Interviewer: The target is a Rap1a immunity protein domain-containing protein from Tritonibacter mobilis, possibly just one domain of it.

Its sequence is: MCVAFLFSGTLVSAGSISGNDLLEGCEADNPIGVERGFCLGFIMGAVDGLKWGALRGIQLVKPDEFDSESYNAITDLALQTCPPDGVENGQIVDIVVQYLAANPQARHNSARALIQLALSESFPCF

The starting minibinder, 79 residues long, is: NSPEERLRERQKRKFNAIIRRIRRIASSGKDYERALAEDEELRQAVYADPDLNPEDIEFLVLLLGLAAEILKRRREANA

In silico complex, binder last:
């Protein structure tokens, strides 16, 4: 948690967009509206960020640069999310949206945590 | 390239190839016991491989441990 919220004057959303906020954007009626762009951009950005964060943590132990296939292999294992070849971005978005819709009891939680859970459930390693 | 550079390049290629093999073991599907056996066999091969330096061996063993833990947890969940 950034202490900036206790610093009283900097309004930075250091908190997370909730699953409710994300689903609202993803279910917007206008498919070419700003809410649609938020949905796609947030989900794909979160996936990239999760993989980058996992790699940075691993690089504390092994600082060598990995080739792209090894990077993906390591981050798949670290996130316990092992998608097969050929999964498309639109497919990933659909999986996340369906997970949010199916789990109203969890939507108050961080959208990026729910994205991770949705993908791990749909593409488990093994 | 110098002989030292060529050696490092071969070592790095082998290191990266083994990482990808570990991922394939962890995601091979259906037969947990075979996948766990492959993980252990690869662990022994990594320790014995003259083309791997000690730092790479240490990391590969860590990653093999992670893969084995994933397999064991999935087996327990599906028991």
């Amino acid at each position: 948690m950034c202490v900036a919220f206790l610093f009283s004057g900097t309004l930075v959303s250091a908190g997370s967009i909730s699953g409710n906020d994300l689903l609202e954007g993803c279910e917007a009626d206008n498919p070419i509206g700003v809410e649609r762009g938020f949905c796609l951009g947030f989900i794909m950005g979160a996936v990239d960020g999760l993989k980058w964060g996992a790699l940075r943590g691993i690089q504390l132990v092994k600082p060598d640069e990995f080739d792209s296939e090894s990077y993906n292999a390591i981050t798949d294992l670290a996130l316990q999310t092992c998608p097969p070849d050929g999964v498309e971005n639109g497919q990933i978005v659909d999986i996340v949206v369906q997970y949010l819709a199916a789990n109203p009891q969890a939507r108050h939680n961080s959208a990026r945590a729910l994205i991770q859970l949705a993908l791990s459930e749909s593409f488990p390693c093994f | 390239n110098s002989p030292e550079e060529r050696l490092r390049e071969r070592q790095k290629r082998k290191f990266n190839a083994i990482i990808r093999r570990i991922r394939r073991i962890a995601s091979s599907g259906k037969d947990y016991e075979r996948a766990l056996a492959e993980d252990e066999e690869l662990r022994q091969a990594v320790y014995a491989d003259p083309d791997l330096n000690p730092e790479d061996i240490e990391f590969l063993v860590l990653l093999l441990g992670l893969a084995a833990e994933i397999l064991k947890r999935r087996r327990e969940a599906n028991a």

What is the site like?

Designer: The target offers hydrophobic I58, F66, I74 and L77, charged K62, D67, E69 and D76, and a tail ending in F126. The binder meets them mainly with helices 1 and 3. All structures and outcomes here are computed predictions, not laboratory measurements. Each step alters the binder and is compared with the parent, the best design so far.

Interviewer: What does D to F at position 56 do?

Designer: Binder D56, in helix 3, forms a salt bridge with target K62 and lies near target D64. The substitution is predicted to diminish binding. No reliable pose emerges, but the salt bridge may be worth more than relief from the neighbouring negative charge.

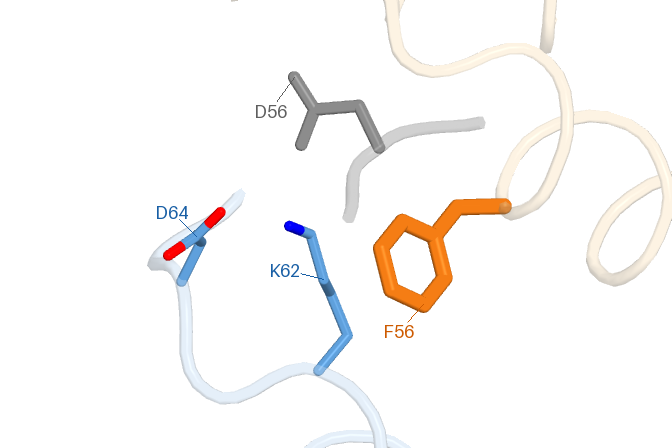
D to F at position 56, overlaid on the parent's pose, with the old side chain gray, the new one orange and target K62 and D64 blue. These views use one predicted model apiece and draw its polar contacts as dashes; the text counts only contacts that most of the models share.

Interviewer: And A to L at position 67?

Designer: Binder A67, also in helix 3, has no consistent target contact. With leucine, the design is far more likely to bind, by the model, and becomes the parent. The longer side chain reaches target L77, probably filling a hydrophobic gap. Binder I22 also gains contact with that residue, while binder L63 and L66 lose it.

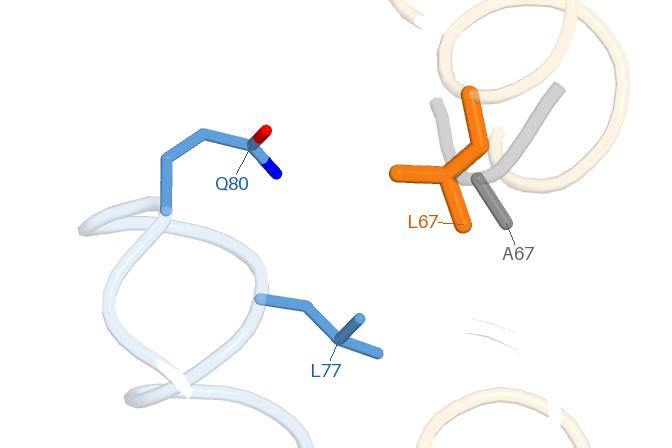
A to L at position 67, beside target L77 and Q80.

Interviewer: What about N to E at position 16 with L to K at position 71?

Designer: Binder N16, in helix 1, hydrogen-bonds to target S70 and the D67 backbone, while binder L71, in helix 3, rests against target F126. The pair is predicted to diminish binding sharply, and the binder cannot be placed with confidence. An acid beside target D67 or a charge against the aromatic ring could be responsible.

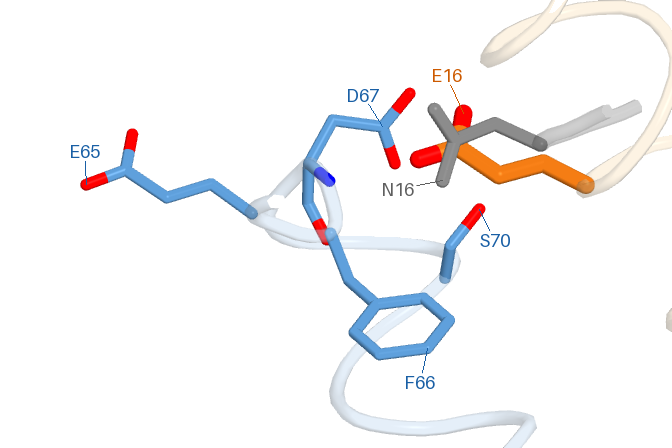
N to E at position 16, overlaid on the parent's pose near target D67 and S70.

Interviewer: F to Q at position 15, together with F to D at position 59?

Designer: Binder F15 lies against target K62 and F66, and binder F59 against target I58, V61 and K62. By the model, this variant is much less likely to bind. Its pose is uncertain, plausibly because polar groups replace both rings covering this patch.

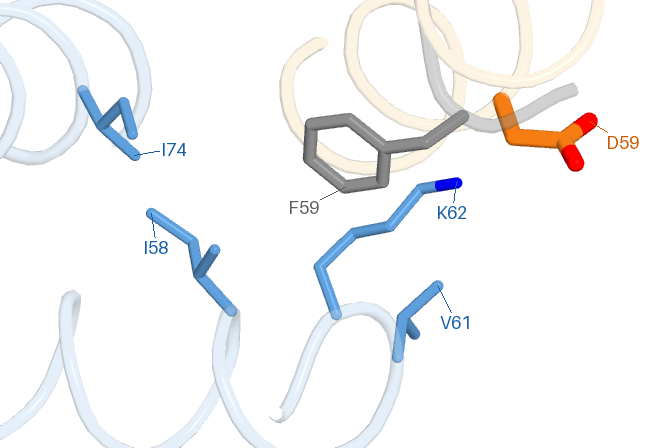
F to D at position 59, with target I58, V61, K62 and I74.

Interviewer: How about K to P at position 30 and I to R at position 70?

Designer: Binder K30, in a loop, grazes target F126, and binder I70, in helix 3, contacts target Q80. Predicted binding is essentially unchanged, so the parent stays. The proline has no stable contact, and the arginine hydrogen-bonds to target Q80. Binder R74 loses its bonds to target Q80 and C125, which may cancel the gain.

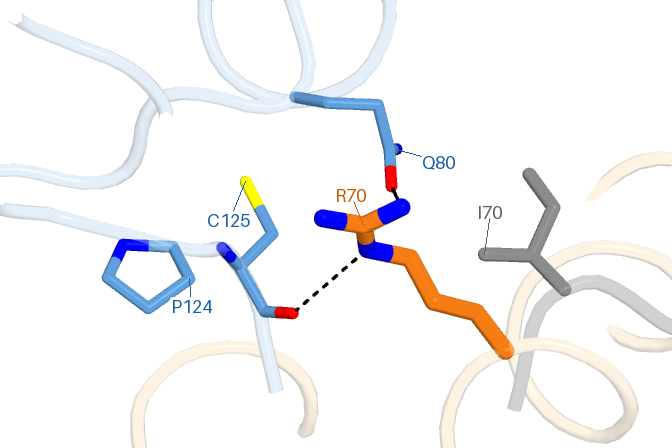
I to R at position 70, with target Q80, P124 and C125.

Interviewer: Suppose I to R at position 70 comes with L to I at position 71?

Designer: The old residues touch target Q80 and F126, respectively. This combination is predicted to boost binding and is carried forward. Binder R70 hydrogen-bonds to target Q80 and the C125 backbone, the isoleucine stays against target F126, and binder R74 gains a bond to that residue's backbone. A better hold on the tail may explain it, though neither substitution is tested alone.

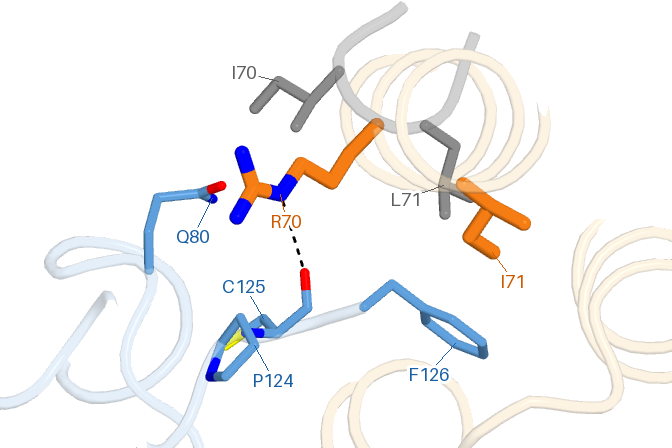
I to R at position 70 and L to I at position 71, with target Q80, C125 and F126.

Interviewer: What follows from R to Y at position 20 and L to I at position 63?

Designer: Binder R20, in helix 1, makes salt bridges with target D67 and E69 and hydrogen-bonds to target S70. Binder L63 only brushes target I74 and L77. The variant is far less likely to bind, by the model. Tyrosine keeps only the packing against target E69, and isoleucine has no lasting contact. The lost charge pairing is the likelier cause.

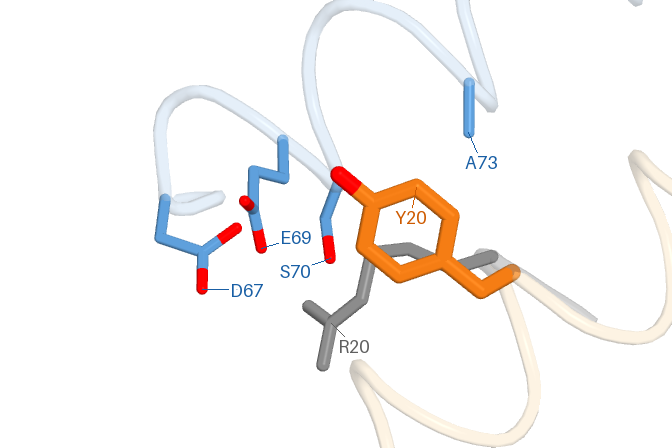
R to Y at position 20, with target D67, E69 and S70.

Interviewer: And S to A at position 27 with L to E at position 63?

Designer: Both have faint contacts, loop residue S27 of the binder with target C82 and F126, and binder L63 with target I74 and L77. Together the substitutions are predicted to diminish binding. Alanine settles against target C82, while glutamate skims target I74. A charge in those hydrophobic surroundings may be costly.

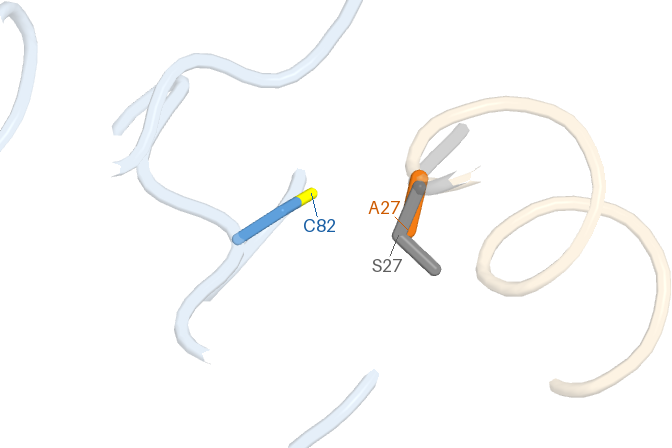
S to A at position 27, beside target C82.

Interviewer: What does R to E at position 20 do by itself?

Designer: It replaces the arginine paired with target D67 and E69, leaving a design less likely to bind, by the model. Glutamate still touches target E69 but brings negative charge close to both acids. This single substitution suggests that charge matters here, beyond simply filling space.

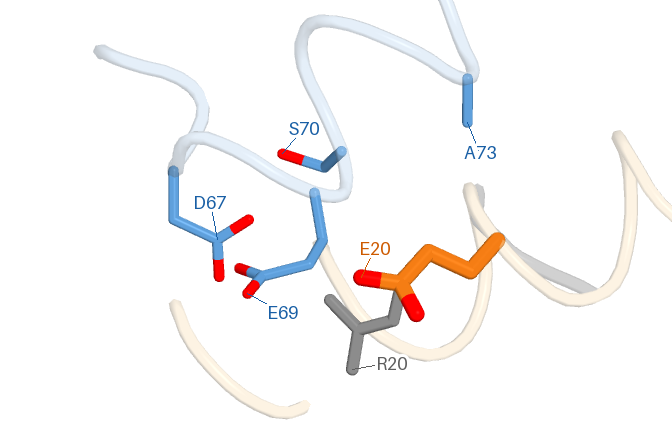
R to E at position 20, with target D67, E69 and S70.

Interviewer: N to P at position 16, plus I to R at position 71?

Designer: Binder N16 contacts target D67 and hydrogen-bonds to target S70, and binder I71 meets target F126. Binding is predicted to diminish greatly, with no dependable pose. Proline may distort helix 1 while removing a polar side chain, and arginine may suit the packing site poorly.

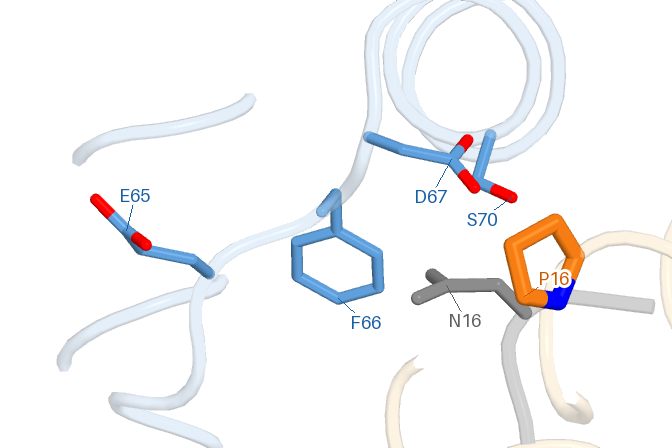
N to P at position 16, overlaid on the parent's pose near target D67 and S70.

Interviewer: What about D to Q at position 56 and F to K at position 59?

Designer: Binder D56 pairs with target K62, and binder F59 nestles against target I58, K62 and I74. The model makes this design much less likely to bind. Glutamine holds no contact, lysine shifts to target L60 and bonds to its backbone, and binder F15 loses target K62. That new bond apparently cannot replace a salt bridge and aromatic packing.

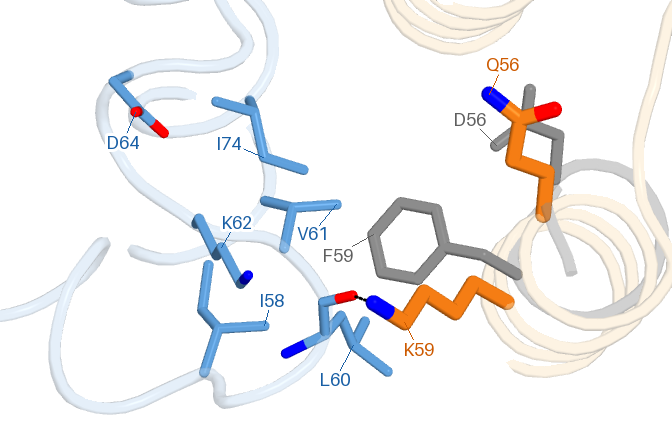
D to Q at position 56 and F to K at position 59, with target I58, L60, K62 and I74.

Interviewer: How does S to Y at position 27 fare?

Designer: Binder S27 lightly touches target C82 and F126. Tyrosine is predicted to diminish binding. It contacts target D76, C82 and P83 and adds hydrogen bonds, but binder R23 loses packing on target D76 and L77, and binder I19 loses target I74. The ring seems to gain contacts at its neighbours' expense.

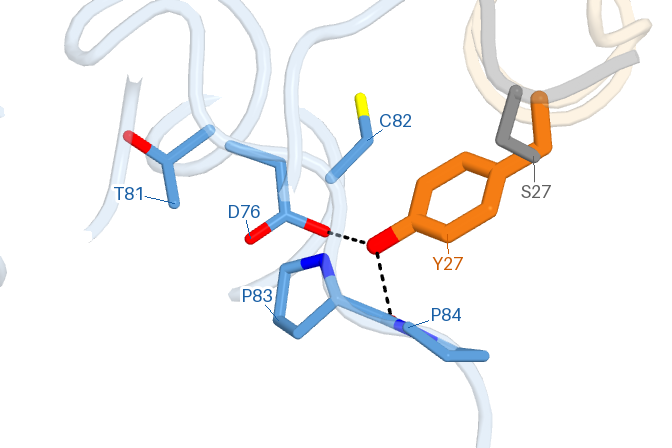
S to Y at position 27, with target D76, C82 and P83.

Interviewer: And R to H at position 20 with I to F at position 22?

Designer: Binder R20 bridges target D67 and E69, while binder I22 leans on target L77. By the model, the result is far less likely to bind. Histidine touches target E69 without either salt bridge, and phenylalanine still meets target L77. Lost charge probably contributes, and the added bulk may disturb helix 1, where binder N16 and I19 lose some packing.

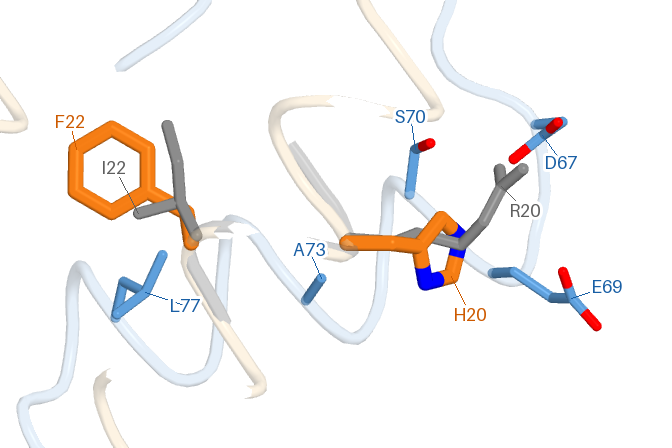
R to H at position 20 and I to F at position 22, with target D67, E69 and L77.

Interviewer: What happens with S to P at position 28 and K to P at position 30?

Designer: In the binder's loop, S28 touches target F126 and K30 has no regular partner. This step is predicted to boost binding, and both prolines enter the parent. Binder P28 lies across target P124, C125 and F126, while binder P30 makes no stable contact. Broader packing may help, as may a stiffer loop, since proline restricts the backbone.

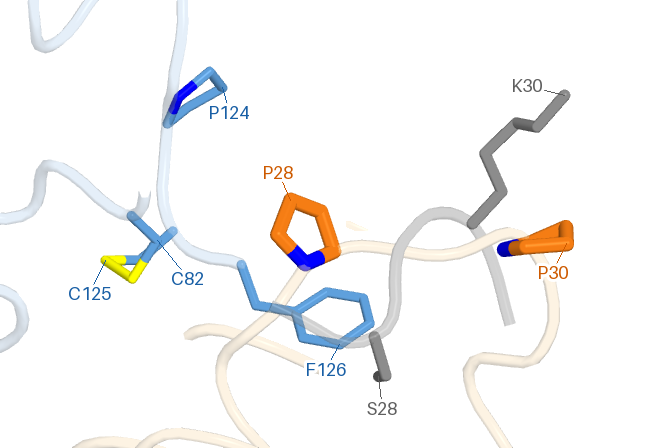
S to P at position 28 and K to P at position 30, with target P124, C125 and F126.

Interviewer: Then R to E at position 20 with P to S at position 28?

Designer: Binder R20 holds target D67 and E69, and binder P28 covers the target's tail. The pair is predicted to diminish binding steeply. Glutamate faces like charges, and serine scarcely reaches target F126. The drop exceeds that for glutamate alone, suggesting the proline contributes, although the parents differ.

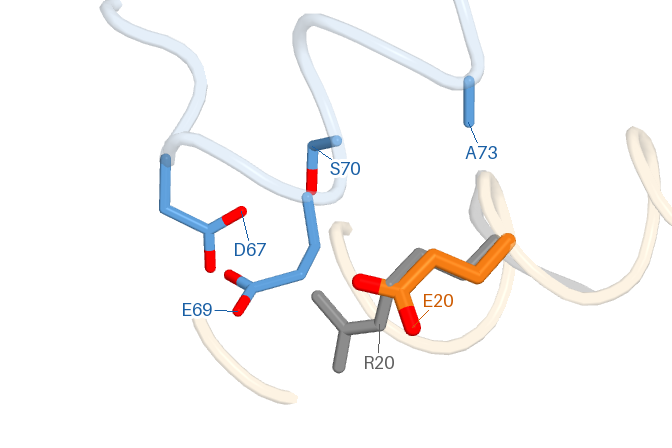
R to E at position 20, near target D67, E69, S70 and A73.

Interviewer: K to Q at position 12 and R to H at position 23?

Designer: Both sit in helix 1. Binder K12 forms a salt bridge with target E65. Binder R23 forms one with target D76, bonds to the target P83 backbone and contacts target A73, L77 and C82. The variant is less likely to bind, by the model. Glutamine hydrogen-bonds to target K62 and the E65 backbone, and histidine to target D76, but these probably cannot make up for the lost salt bridges and reach.

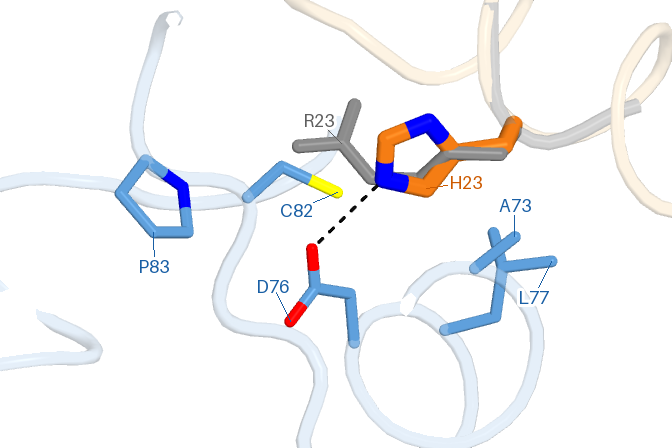
R to H at position 23, with target D76, L77, C82 and P83.

Interviewer: What about F to D at position 15?

Designer: Binder F15 sits against target K62 and F66. Aspartate is predicted to diminish binding severely and yields no trustworthy pose. Despite the nearby lysine, this position appears to need a large nonpolar surface, which also fits the earlier variant containing glutamine here.

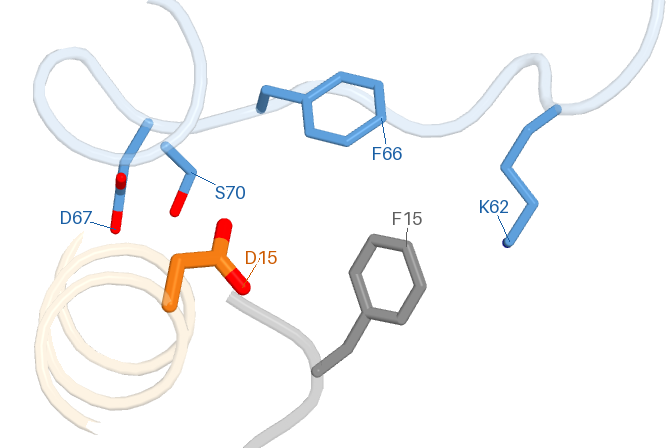
F to D at position 15, overlaid on the parent's pose near target K62 and F66.

Interviewer: And A to G at position 26 with L to I at position 63?

Designer: Binder A26, at the end of helix 1, shares a backbone hydrogen bond with target F126, and binder L63 grazes target I74 and L77. By the model, this design is less likely to bind. Glycine keeps only glancing contacts, isoleucine has no steady ones, and binder P28 loses target C125 and F126. Glycine's flexibility may loosen the helix end.

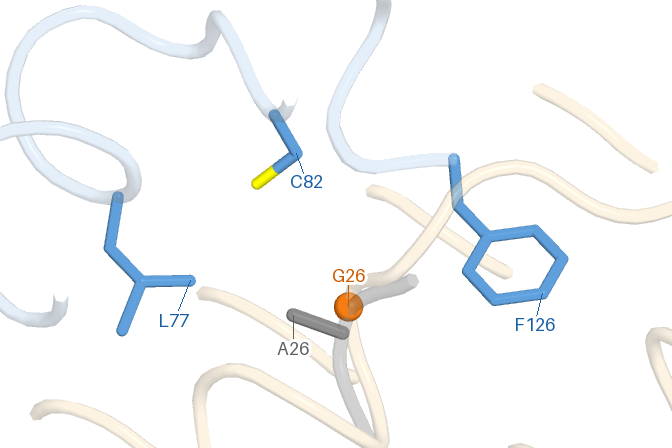
A to G at position 26, with target L77, C82 and F126.

Interviewer: What comes of A to H at position 26 and R to L at position 74?

Designer: Binder A26 has that bond to target F126, while binder R74, in helix 3, touches the same residue and bonds to the target C125 backbone. These substitutions are predicted to diminish binding. Histidine only brushes the target, and leucine retains packing on target F126. Both hydrogen bonds disappear, and either loss could matter.

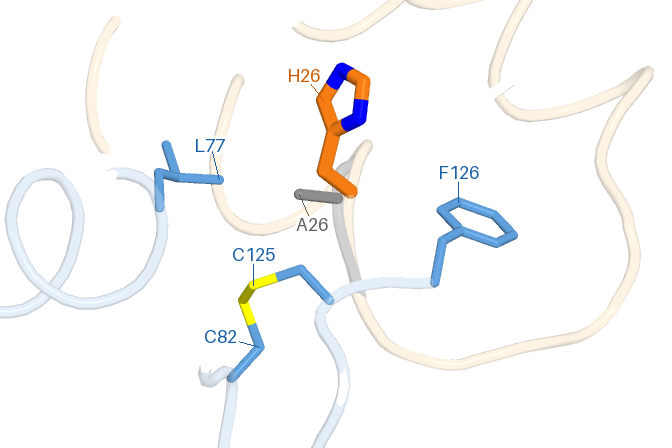
A to H at position 26, with target L77, C82, C125 and F126.

Interviewer: Which design is best overall?

Designer: It carries S to P at position 28, K to P at position 30, A to L at position 67, I to R at position 70 and L to I at position 71. It has a confidently predicted interface and is far more likely to bind than the start, by the model.

Its sequence is: NSPEERLRERQKRKFNAIIRRIRRIASPGPDYERALAEDEELRQAVYADPDLNPEDIEFLVLLLGLLAERIKRRREANA

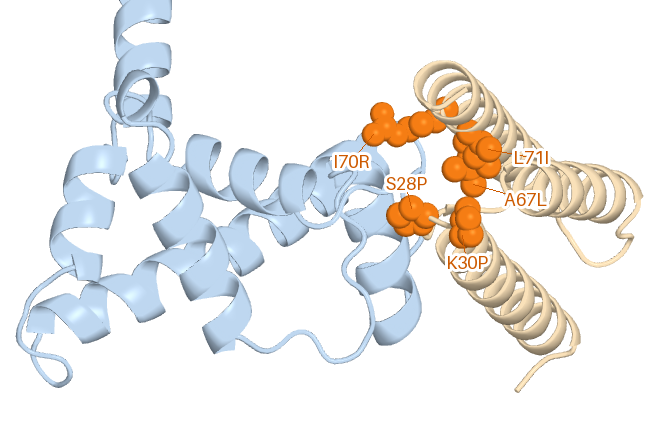
The final complex, with the target pale blue, the binder pale orange and side chains that differ from the start as orange spheres.

Interviewer: So what does this target want from a binder?

Designer: The predictions favor aromatic side chains at binder positions 15 and 59, against the patch around target I58, K62 and F66, with hydrophobic binder I19 alongside. They also favor matched charges: binder R20 for target D67 and E69, binder D56 for target K62 and, judged only as a pair, binder K12 and R23 for target E65 and D76. Binder N16 supplies neutral hydrogen bonding to target S70.

Around the target's tail, the favored binder has a small alanine at 26, proline at 28, hydrophobic isoleucine at 71, and arginines at 70 and 74 that reach the target backbone. Most of that evidence comes from paired substitutions. Leucine at binder position 67 brings a large predicted gain on its own, though it has no steady target contact in the final complex.

The predictions argue against acids facing the target's acids, polar replacements for the binder's interface phenylalanines, and probably proline or glycine within helix 1. They also disfavor bulk at binder position 27, where new contacts come with the loss of established ones.